# Designing a minibinder against a rhodanese domain

A tryptophan in a loop, with threonines and a leucine close by, marks the site studied here on a rhodanese domain-containing protein from Bacillota. The binder is a helical protein of 76 residues. Every structure and outcome below is a computer prediction, untested by experiment.

Target sequence: MNDKKIELLTTYLSLYIDHHTVLADMQNATGKYVVLDVRNAPAQVKKDQIKGAIAMPAKDLATRIGELDPAKTYVVYDWTGGTTLGKTALLVLLSAGFEAYELAGALEGWKGMQLPVETLAD

Starting binder: SIIEIFREQLEKKFEFALKEIRRGKTREEKEKALDDFRQTAYKYGDELSNEHADEFEEMIEKAYEKLKKEVERLLQ

Backbone model:
Amino acid sequence: MNDKKIELLTTYLSLYIDHHTVLADMQNATGKYVVLDVRNAPAQVKKDQIKGAIAMPAKDLATRIGELDPAKTYVVYDWTGGTTLGKTALLVLLSAGFEAYELAGALEGWKGMQLPVETLAD
Amino acid sequence: SIIEIFREQLEKKFEFALKEIRRGKTREEKEKALDDFRQTAYKYGDELSNEHADEFEEMIEKAYEKLKKEVERLLQ
């Protein structure tokens, strides 16, 4: 049983990307990752987002999947990462054949480390 | 049901927000309580279910409009 748990946990950890990897891509302007804000709230409720993120509510992702570039790698995040919203969005992306990850720490962790955000206009 | 669980929690959040709106001394304090209600409700809905997000939004916005009207009434 430990071998199956190790395999499962290894796969599970591979679903995440760390903030420093995304930040480095942003700072170097490498353009490798496209960050998706999958929170279902409107902009005036969300207030802010990770700098450069694209608003893509998890509820809309399956119907809007055609807007995404299959050559890009996607990084999804939600409010805290402690719930299933970001994982639901990740499942939609992976099922559609995209390379994708969930951002470790989500928006809460990103802001807690005082990393770049931008204000959302109403 | 998930929708009923959400409704019960939304009612509690609504009552808390209403008390904070009434207790606030300034427009800014009342509007903060109003905004906090709205964001907290959406965060909870996202934690609870993506499947019912549209139903949650409808419920939240109806409650938000009631609180917003109360804020304007109190600021007359």
């Amino acid at each position: 049983m430990n071998d199956k748990k190790i395999e499962l946990l290894t796969t599970y950890l591979s679903l995440y990307i760390d903030h420093h990897t995304v930040l480095a891509d942003m700072q170097n302007a490498t353009g490798k990752y496209v960050v998706l804000d999958v929170r279902n709230a409107p902009a005036q409720v969300k207030k802010d987002q990770i700098k450069g993120a694209i608003a893509m509510p998890a509820k809309d992702l399956a119907t809007r999947i055609g807007e995404l570039d299959p050559a890009k790698t996607y990084v999804v995040y939600d409010w805290t990462g402690g719930t299933t919203l970001g994982k639901t969005a990740l499942l939609v992306l992976l099922s559609a054949g995209f390379e994708a990850y969930e951002l470790a720490g989500a928006l809460e962790g990103w802001k807690g480390m005082q990393l770049p955000v931008e204000t959302l206009a109403d | 049901s998930i929708i009923e669980i959400f409704r019960e929690q939304l009612e509690k959040k609504f009552e808390f927000a209403l008390k904070e709106i009434r207790r606030g001394k300034t427009r800014e304090e009342k509007e903060k309580a109003l905004d906090d209600f709205r964001q907290t409700a959406y965060k909870y809905g996202d934690e609870l279910s993506n499947e019912h997000a549209d139903e949650f939004e409808e419920m939240i916005e109806k409650a938000y409009e009631k609180l917003k009207k109360e804020v304007e009434r109190l600021l007359q």

The binder's second helix runs past target V45 and W79, while the following loop and third helix meet target N40 and K59. Each round mutates the incumbent, the best design so far, and is judged against it. Mutations always refer to the binder.

## Round 1: Q39E and K43M

Binder Q39 hydrogen-bonds to the backbone of target V45 and touches V45 and W79, while binder K43 lies against W79. Computed binding is essentially unchanged, so the incumbent stays. M43 keeps the tryptophan contact, but E39 only grazes its neighbours. Opposing effects could be cancelling.

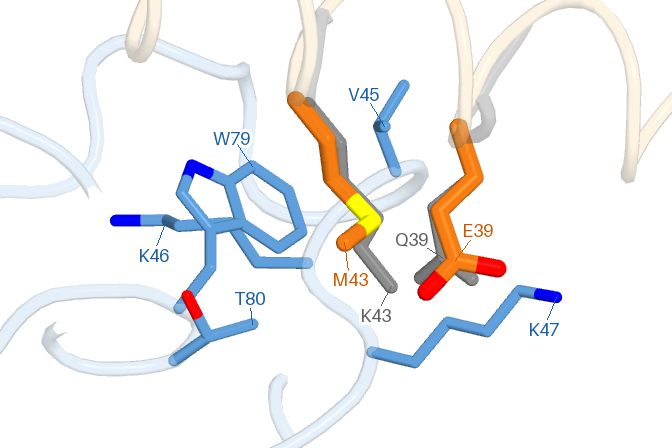
Q39E and K43M near target V45 and W79, with old side chains gray, new ones orange and target residues blue. Only one of the repeated predictions is pictured each time, with dashes for its possible hydrogen bonds; the description keeps to bonds found in a majority of the models.

## Round 2: Y42R and E57F

Binder Y42 rests against target A41, P42 and V45, and binder E57 forms a salt bridge with target K59. Predicted affinity falls sharply, and no reliable placement of the binder emerges. Arginine probably suits that nonpolar patch poorly, although E57F may share the blame.

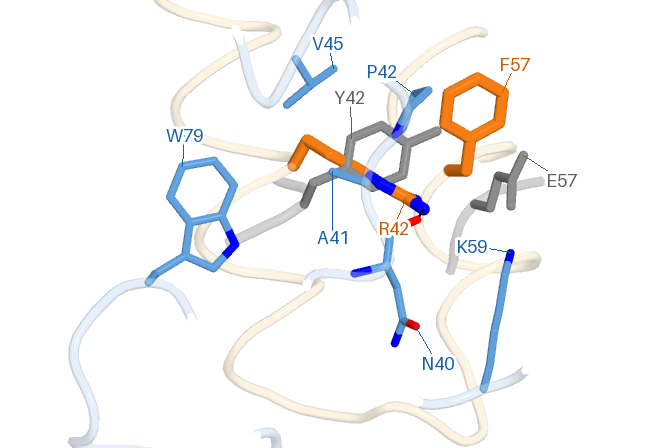
Y42R and E57F with target A41, P42, V45 and K59.

## Round 3: Y42I and D46L

Y42I replaces the same ring, and D46L removes an aspartate that hydrogen-bonds to target N40 and W79 and touches L85. The pair is predicted to weaken binding greatly, leaving the docking uncertain. Leucine cannot make those hydrogen bonds and isoleucine has less reach than tyrosine; either could be responsible.

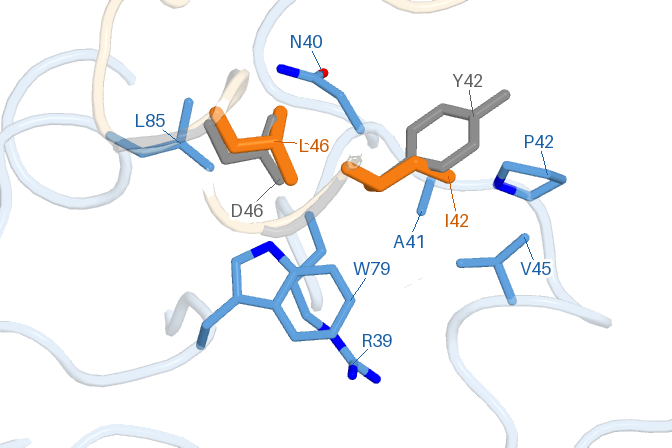
D46L and Y42I, laid onto the earlier design's pose, near target N40, P42 and W79.

## Round 4: D46N

Binder D46, between target N40, W79 and L85, now changes alone. Computed binding goes up, and this design becomes the incumbent. N46 retains hydrogen bonds to W79 and the N40 backbone, although the bond to the N40 side chain and binder E57's salt bridge disappear. A neutral amide plausibly costs less to bury than a carboxylate of the same shape.

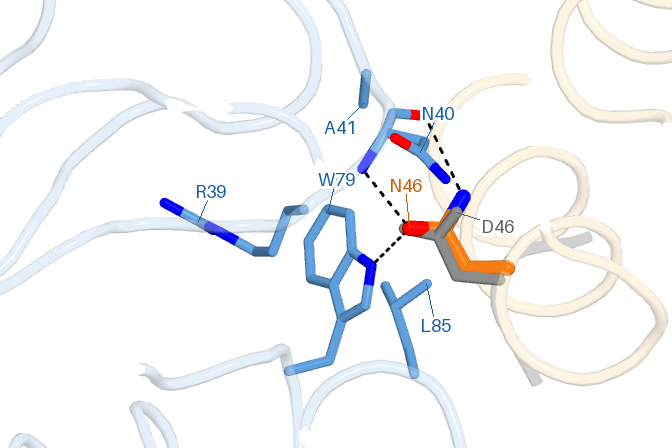
D46N among target N40, W79 and L85.

## Round 5: R38I and D54H

Binder R38 leans on target V45, and binder D54 pairs with target K59. Predicted affinity falls, and both mutations are dropped. I38 still reaches V45, but H54 finds no lasting partner. Binder Q39 loses its packing, while binder D35 gains a salt bridge to target K47. Losing the K59 pairing is a likely cost, though it is not isolated.

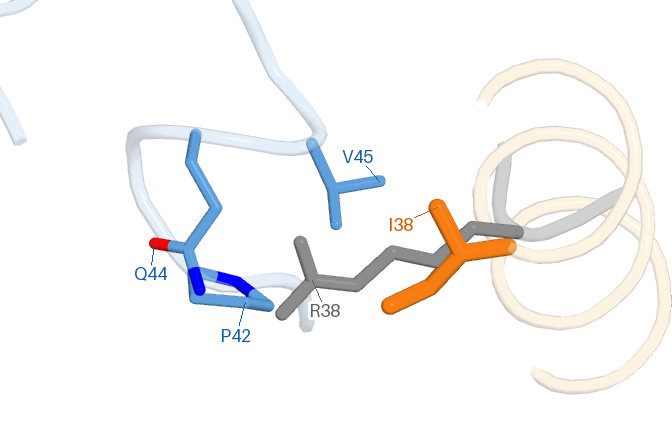
R38I beside target P42, Q44 and V45.

## Round 6: R7K

Binder R7, in the first helix, has no persistent contact with the target. Computed binding holds steady, and the incumbent remains. Lysine preserves the charge and likewise stays clear of the interface.

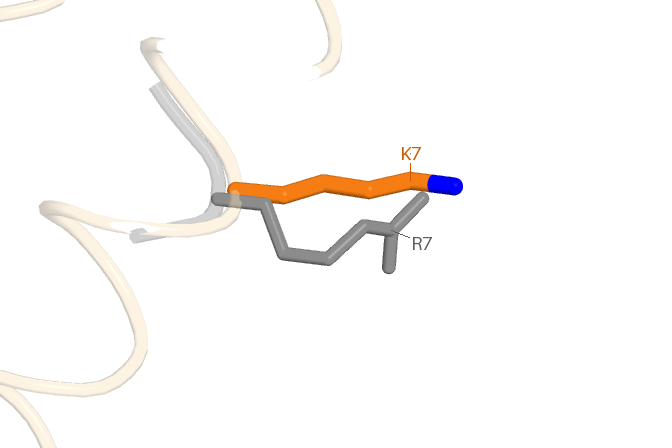
R7K, with no target residue close enough to draw.

## Round 7: E47D

Binder E47 touches target T83. Shortening it leaves predicted affinity about level, so glutamate stays. D47 offers the same charge and still reaches T83.

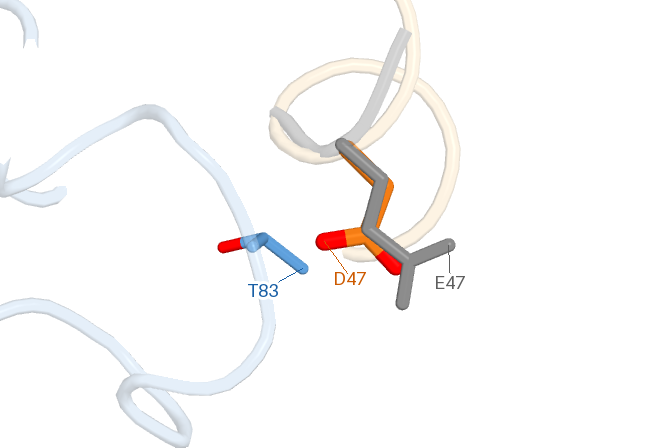
E47D beside target T83.

## Round 8: I5E and K43M

Binder I5 lies away from the target in the first helix, and binder K43 rests on target W79. Together the mutations are predicted to strengthen binding, and both enter the incumbent. E5 makes no lasting contact, and M43 stays against W79. Binder E47 gains hydrogen bonds to the side chain and backbone of target T84, despite approaching negatively charged target D78. Uncharged methionine may suit the indole ring better than lysine, but neither mutation can be credited alone.

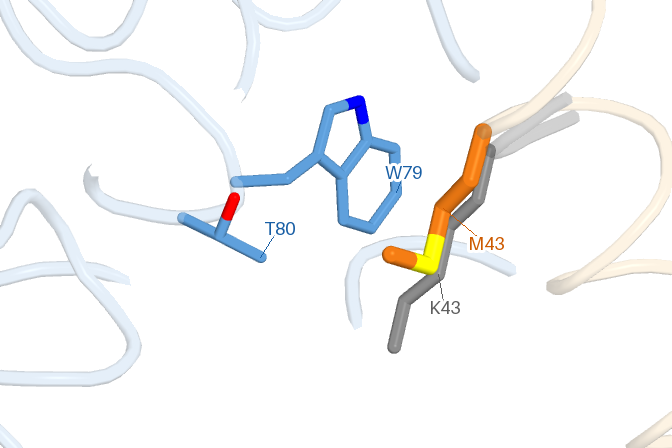
K43M beside target W79 and T80.

## Round 9: Q39N and N50K

Binder Q39 reaches target V45 and W79. Binder N50, in the loop, hydrogen-bonds to target N40 and the backbones of A58 and K59, and touches L85 and T88. Computed binding drops steeply, with no dependable pose, and the pair is discarded. Lysine probably cannot fit so enclosed a position, though shortening residue 39 may also hurt.

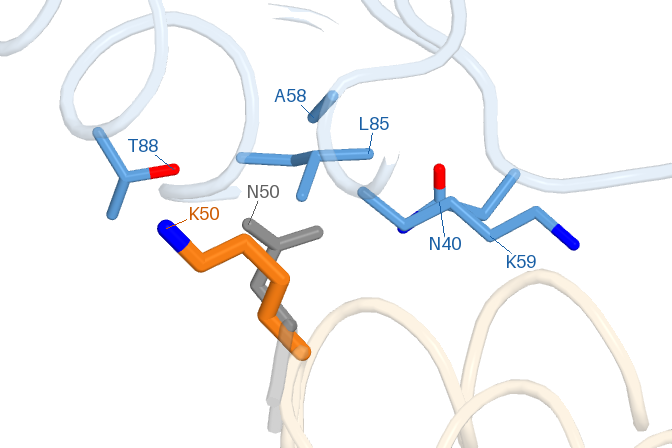
N50K among target N40, A58, K59, L85 and T88.

## Round 10: R38L and Y42H

Binder R38 and Y42 share target V45, with Y42 also covering A41 and P42. The mutations are predicted to weaken binding and are set aside. Both new residues keep these partners, but binder Q39 loses its hold on V45. The smaller side chains may seat this stretch of helix differently.

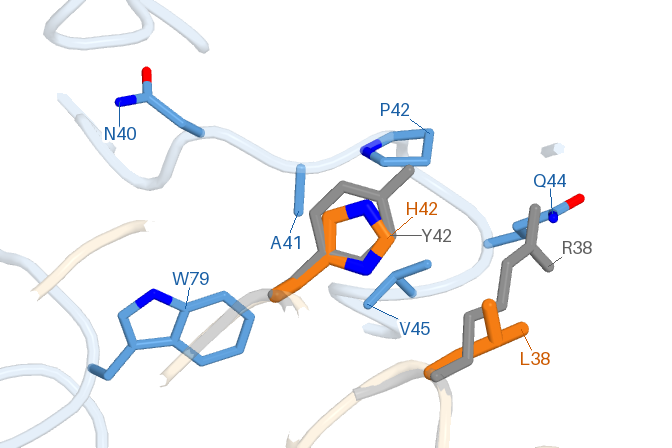
Y42H and R38L near target A41, P42 and V45.

## Round 11: R38K and Q39M

Both original residues touch target V45, and Q39 also bonds to its backbone and reaches W79. Computed binding goes down, so the incumbent stands. K38 stays on V45, while M39 contacts target V45 and K47 and leaves W79. Methionine cannot reproduce the amide's hydrogen bond, which may contribute.

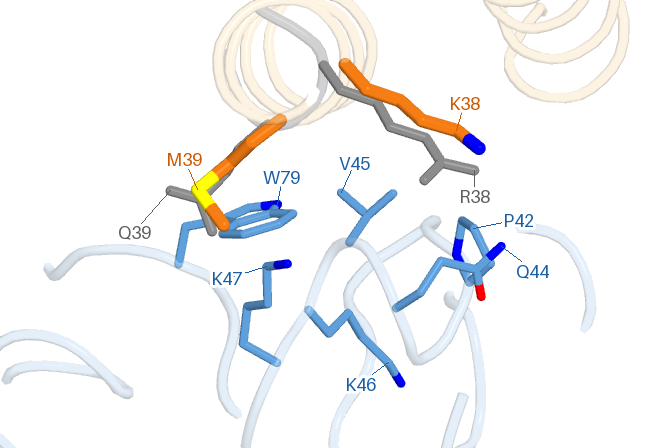
Q39M and R38K near target V45, K47 and W79.

## Round 12: A53L

Binder A53, in the third helix, sits against target N40 and K59. Predicted affinity falls a long way, and alanine is kept. L53 touches only N40, and binder E47 loses its hydrogen bonds to target T84. The extra bulk probably wedges the surfaces apart.

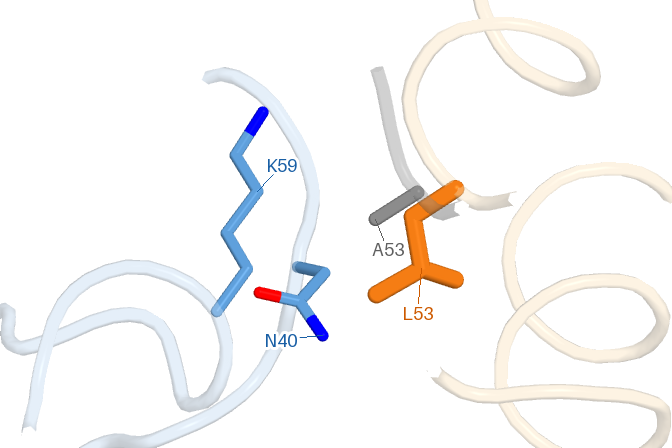
A53L beside target N40 and K59.

## Round 13: N46K

Binder N46 bridges target N40 and W79 through hydrogen bonds. Lysine is predicted to weaken binding severely and is rejected. No trustworthy complex results, suggesting that a long, charged chain cannot replace the compact amide, even with target D78 nearby.

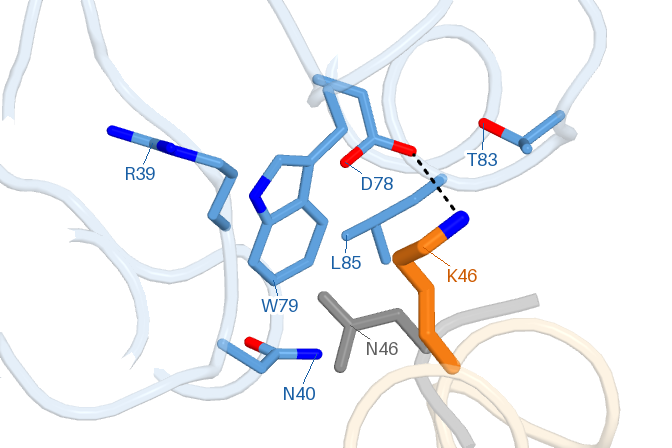
N46K near target N40, D78, W79 and L85.

## Round 14: M43N and E47A

Binder M43 lies on target W79, while binder E47 touches target T83 and bonds to T84. Computed binding plunges, and neither mutation is kept. N43 scarcely reaches W79, and A47 loses steady contact. Binder Q39 and N50 also lose backbone hydrogen bonds, and binder D54 nears like-charged target D60. Shortening both side chains seems to unsettle the wider interface.

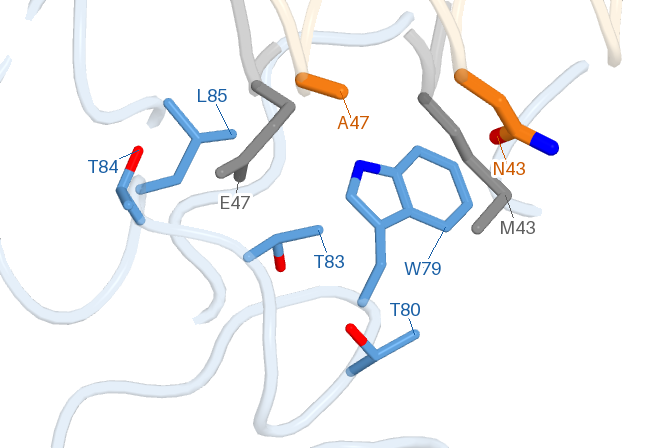
E47A and M43N near target W79, T83 and T84.

## Round 15: E47L

Binder E47, the partner of target T83 and T84, now changes alone. Predicted affinity falls, leaving the incumbent in place. L47 touches T83 but cannot supply the bonds to T84, and binder N50 loses its bond to the target A58 backbone. The polar contacts apparently outweigh any repulsion from target D78.

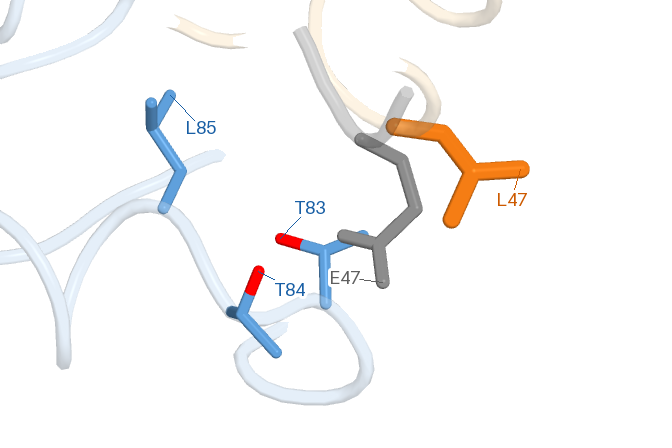
E47L beside target T83, T84 and L85.

## Round 16: M43F and D54R

Binder M43 contacts target W79, and binder D54 pairs with target K59. Computed binding goes down, and the pair is dropped. F43 spreads across target W79, T80 and T83. R54 bonds to the K59 backbone and forms a salt bridge with target D60, while binder Q39 loses its packing against target V45. The added contacts do not explain the decline.

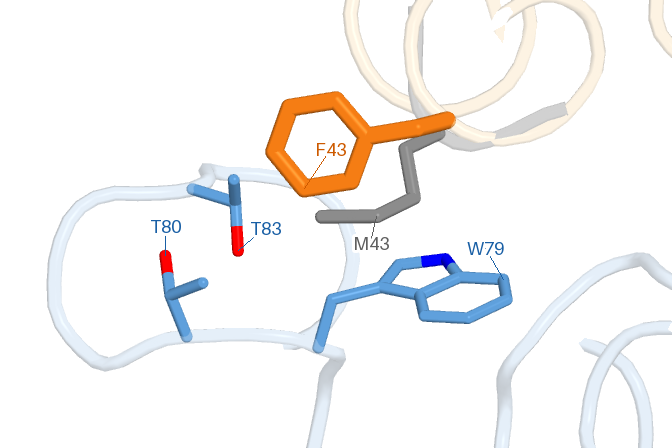
M43F against target W79, T80 and T83.

## Round 17: E47D

This mutation returns now that binder E47 bonds to target T84 as well as touching T83. Predicted affinity is again little changed, and the incumbent stays. D47 also bonds to T84, and binder E57 regains its salt bridge with target K59. Either carboxylate appears to serve.

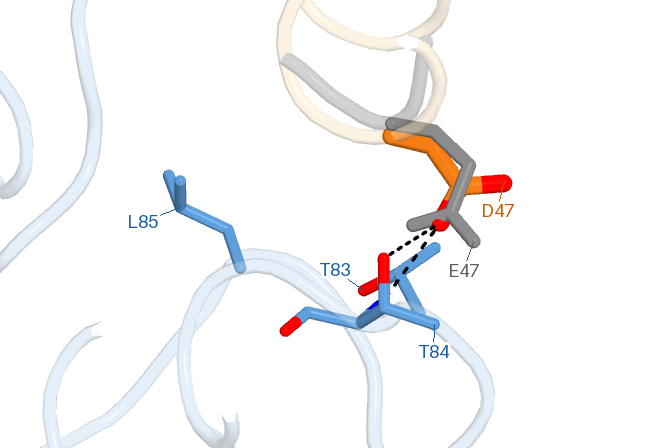
E47D beside target T83 and T84.

## Round 18: M43D and N46V

Both original residues touch target W79, and N46 bonds to it and to target N40. The pair is predicted to weaken binding drastically, with no credible docking, and is discarded. Aspartate would put a charge against the indole, and valine lacks the amide's hydrogen bonds. Their effects cannot be separated.

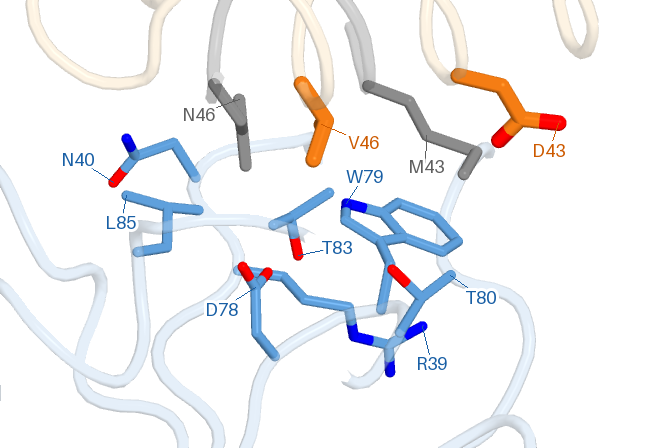
N46V and M43D near target N40, W79 and L85.

## Round 19: D54R

Binder D54, the salt-bridge partner of target K59, is reversed in charge on its own. Computed binding goes down, so aspartate stays. R54 again reaches target D60 and the K59 backbone, but binder N46 loses its bond to target W79, and binder E47 its bond to the target T84 backbone. The new pairing may shift the binder at the expense of central contacts. D54R could thus account for the decline in round 16, leaving M43F unresolved.

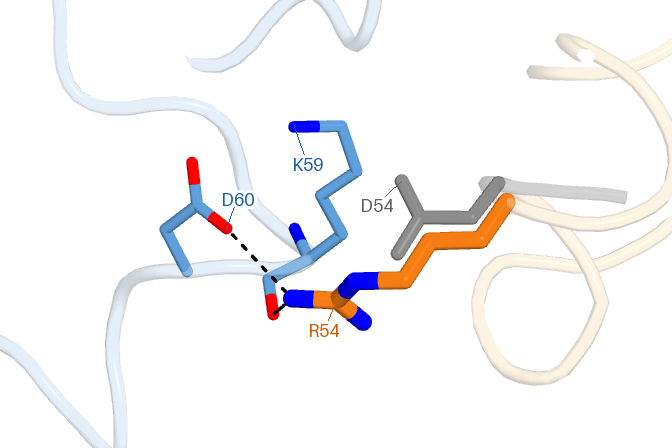
D54R beside target K59 and D60.

## The final design

The best design is the incumbent from round 8, carrying I5E, K43M and D46N. Its predicted binding is far stronger than that of the starting binder, and its interface is modelled with confidence.

Final binder: SIIEEFREQLEKKFEFALKEIRRGKTREEKEKALDDFRQTAYMYGNELSNEHADEFEEMIEKAYEKLKKEVERLLQ

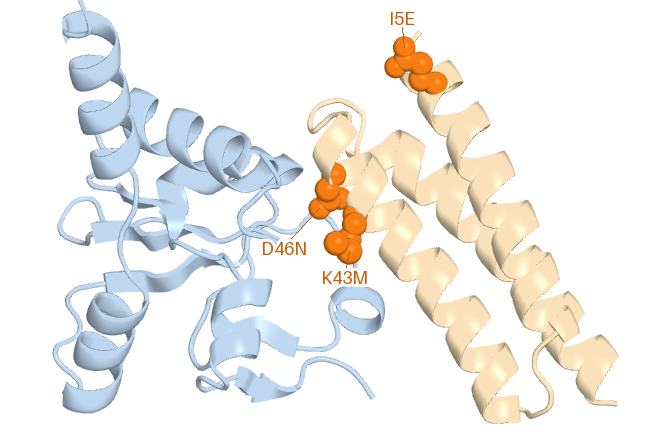
The final complex, with the target pale blue, the binder pale orange and the changed side chains as orange spheres.

## What this target wants

At the centre, the predictions favor compact amides: asparagine at binder position 46, between target N40 and W79, and at 50, against target A58 and K59. Variants with lysine at either position, or aliphatic residues at 46, lose much predicted affinity, though only N46K was tested alone.

Around this centre, the predictions favor methionine at binder 43 against target W79, a carboxylate at 47 for target T84, alanine at 53, and aspartate at 54 opposite target K59. Binder R38, Q39 and Y42 cover the patch around target V45 and appear worth keeping, although they were changed only in pairs of mutations.

The changes to avoid are bulk at binder 53, nonpolar residues at 47, a positive charge at 54 and, less certainly, short polar residues at 43. A new contact can displace existing ones, so each mutation must be judged across the whole interface.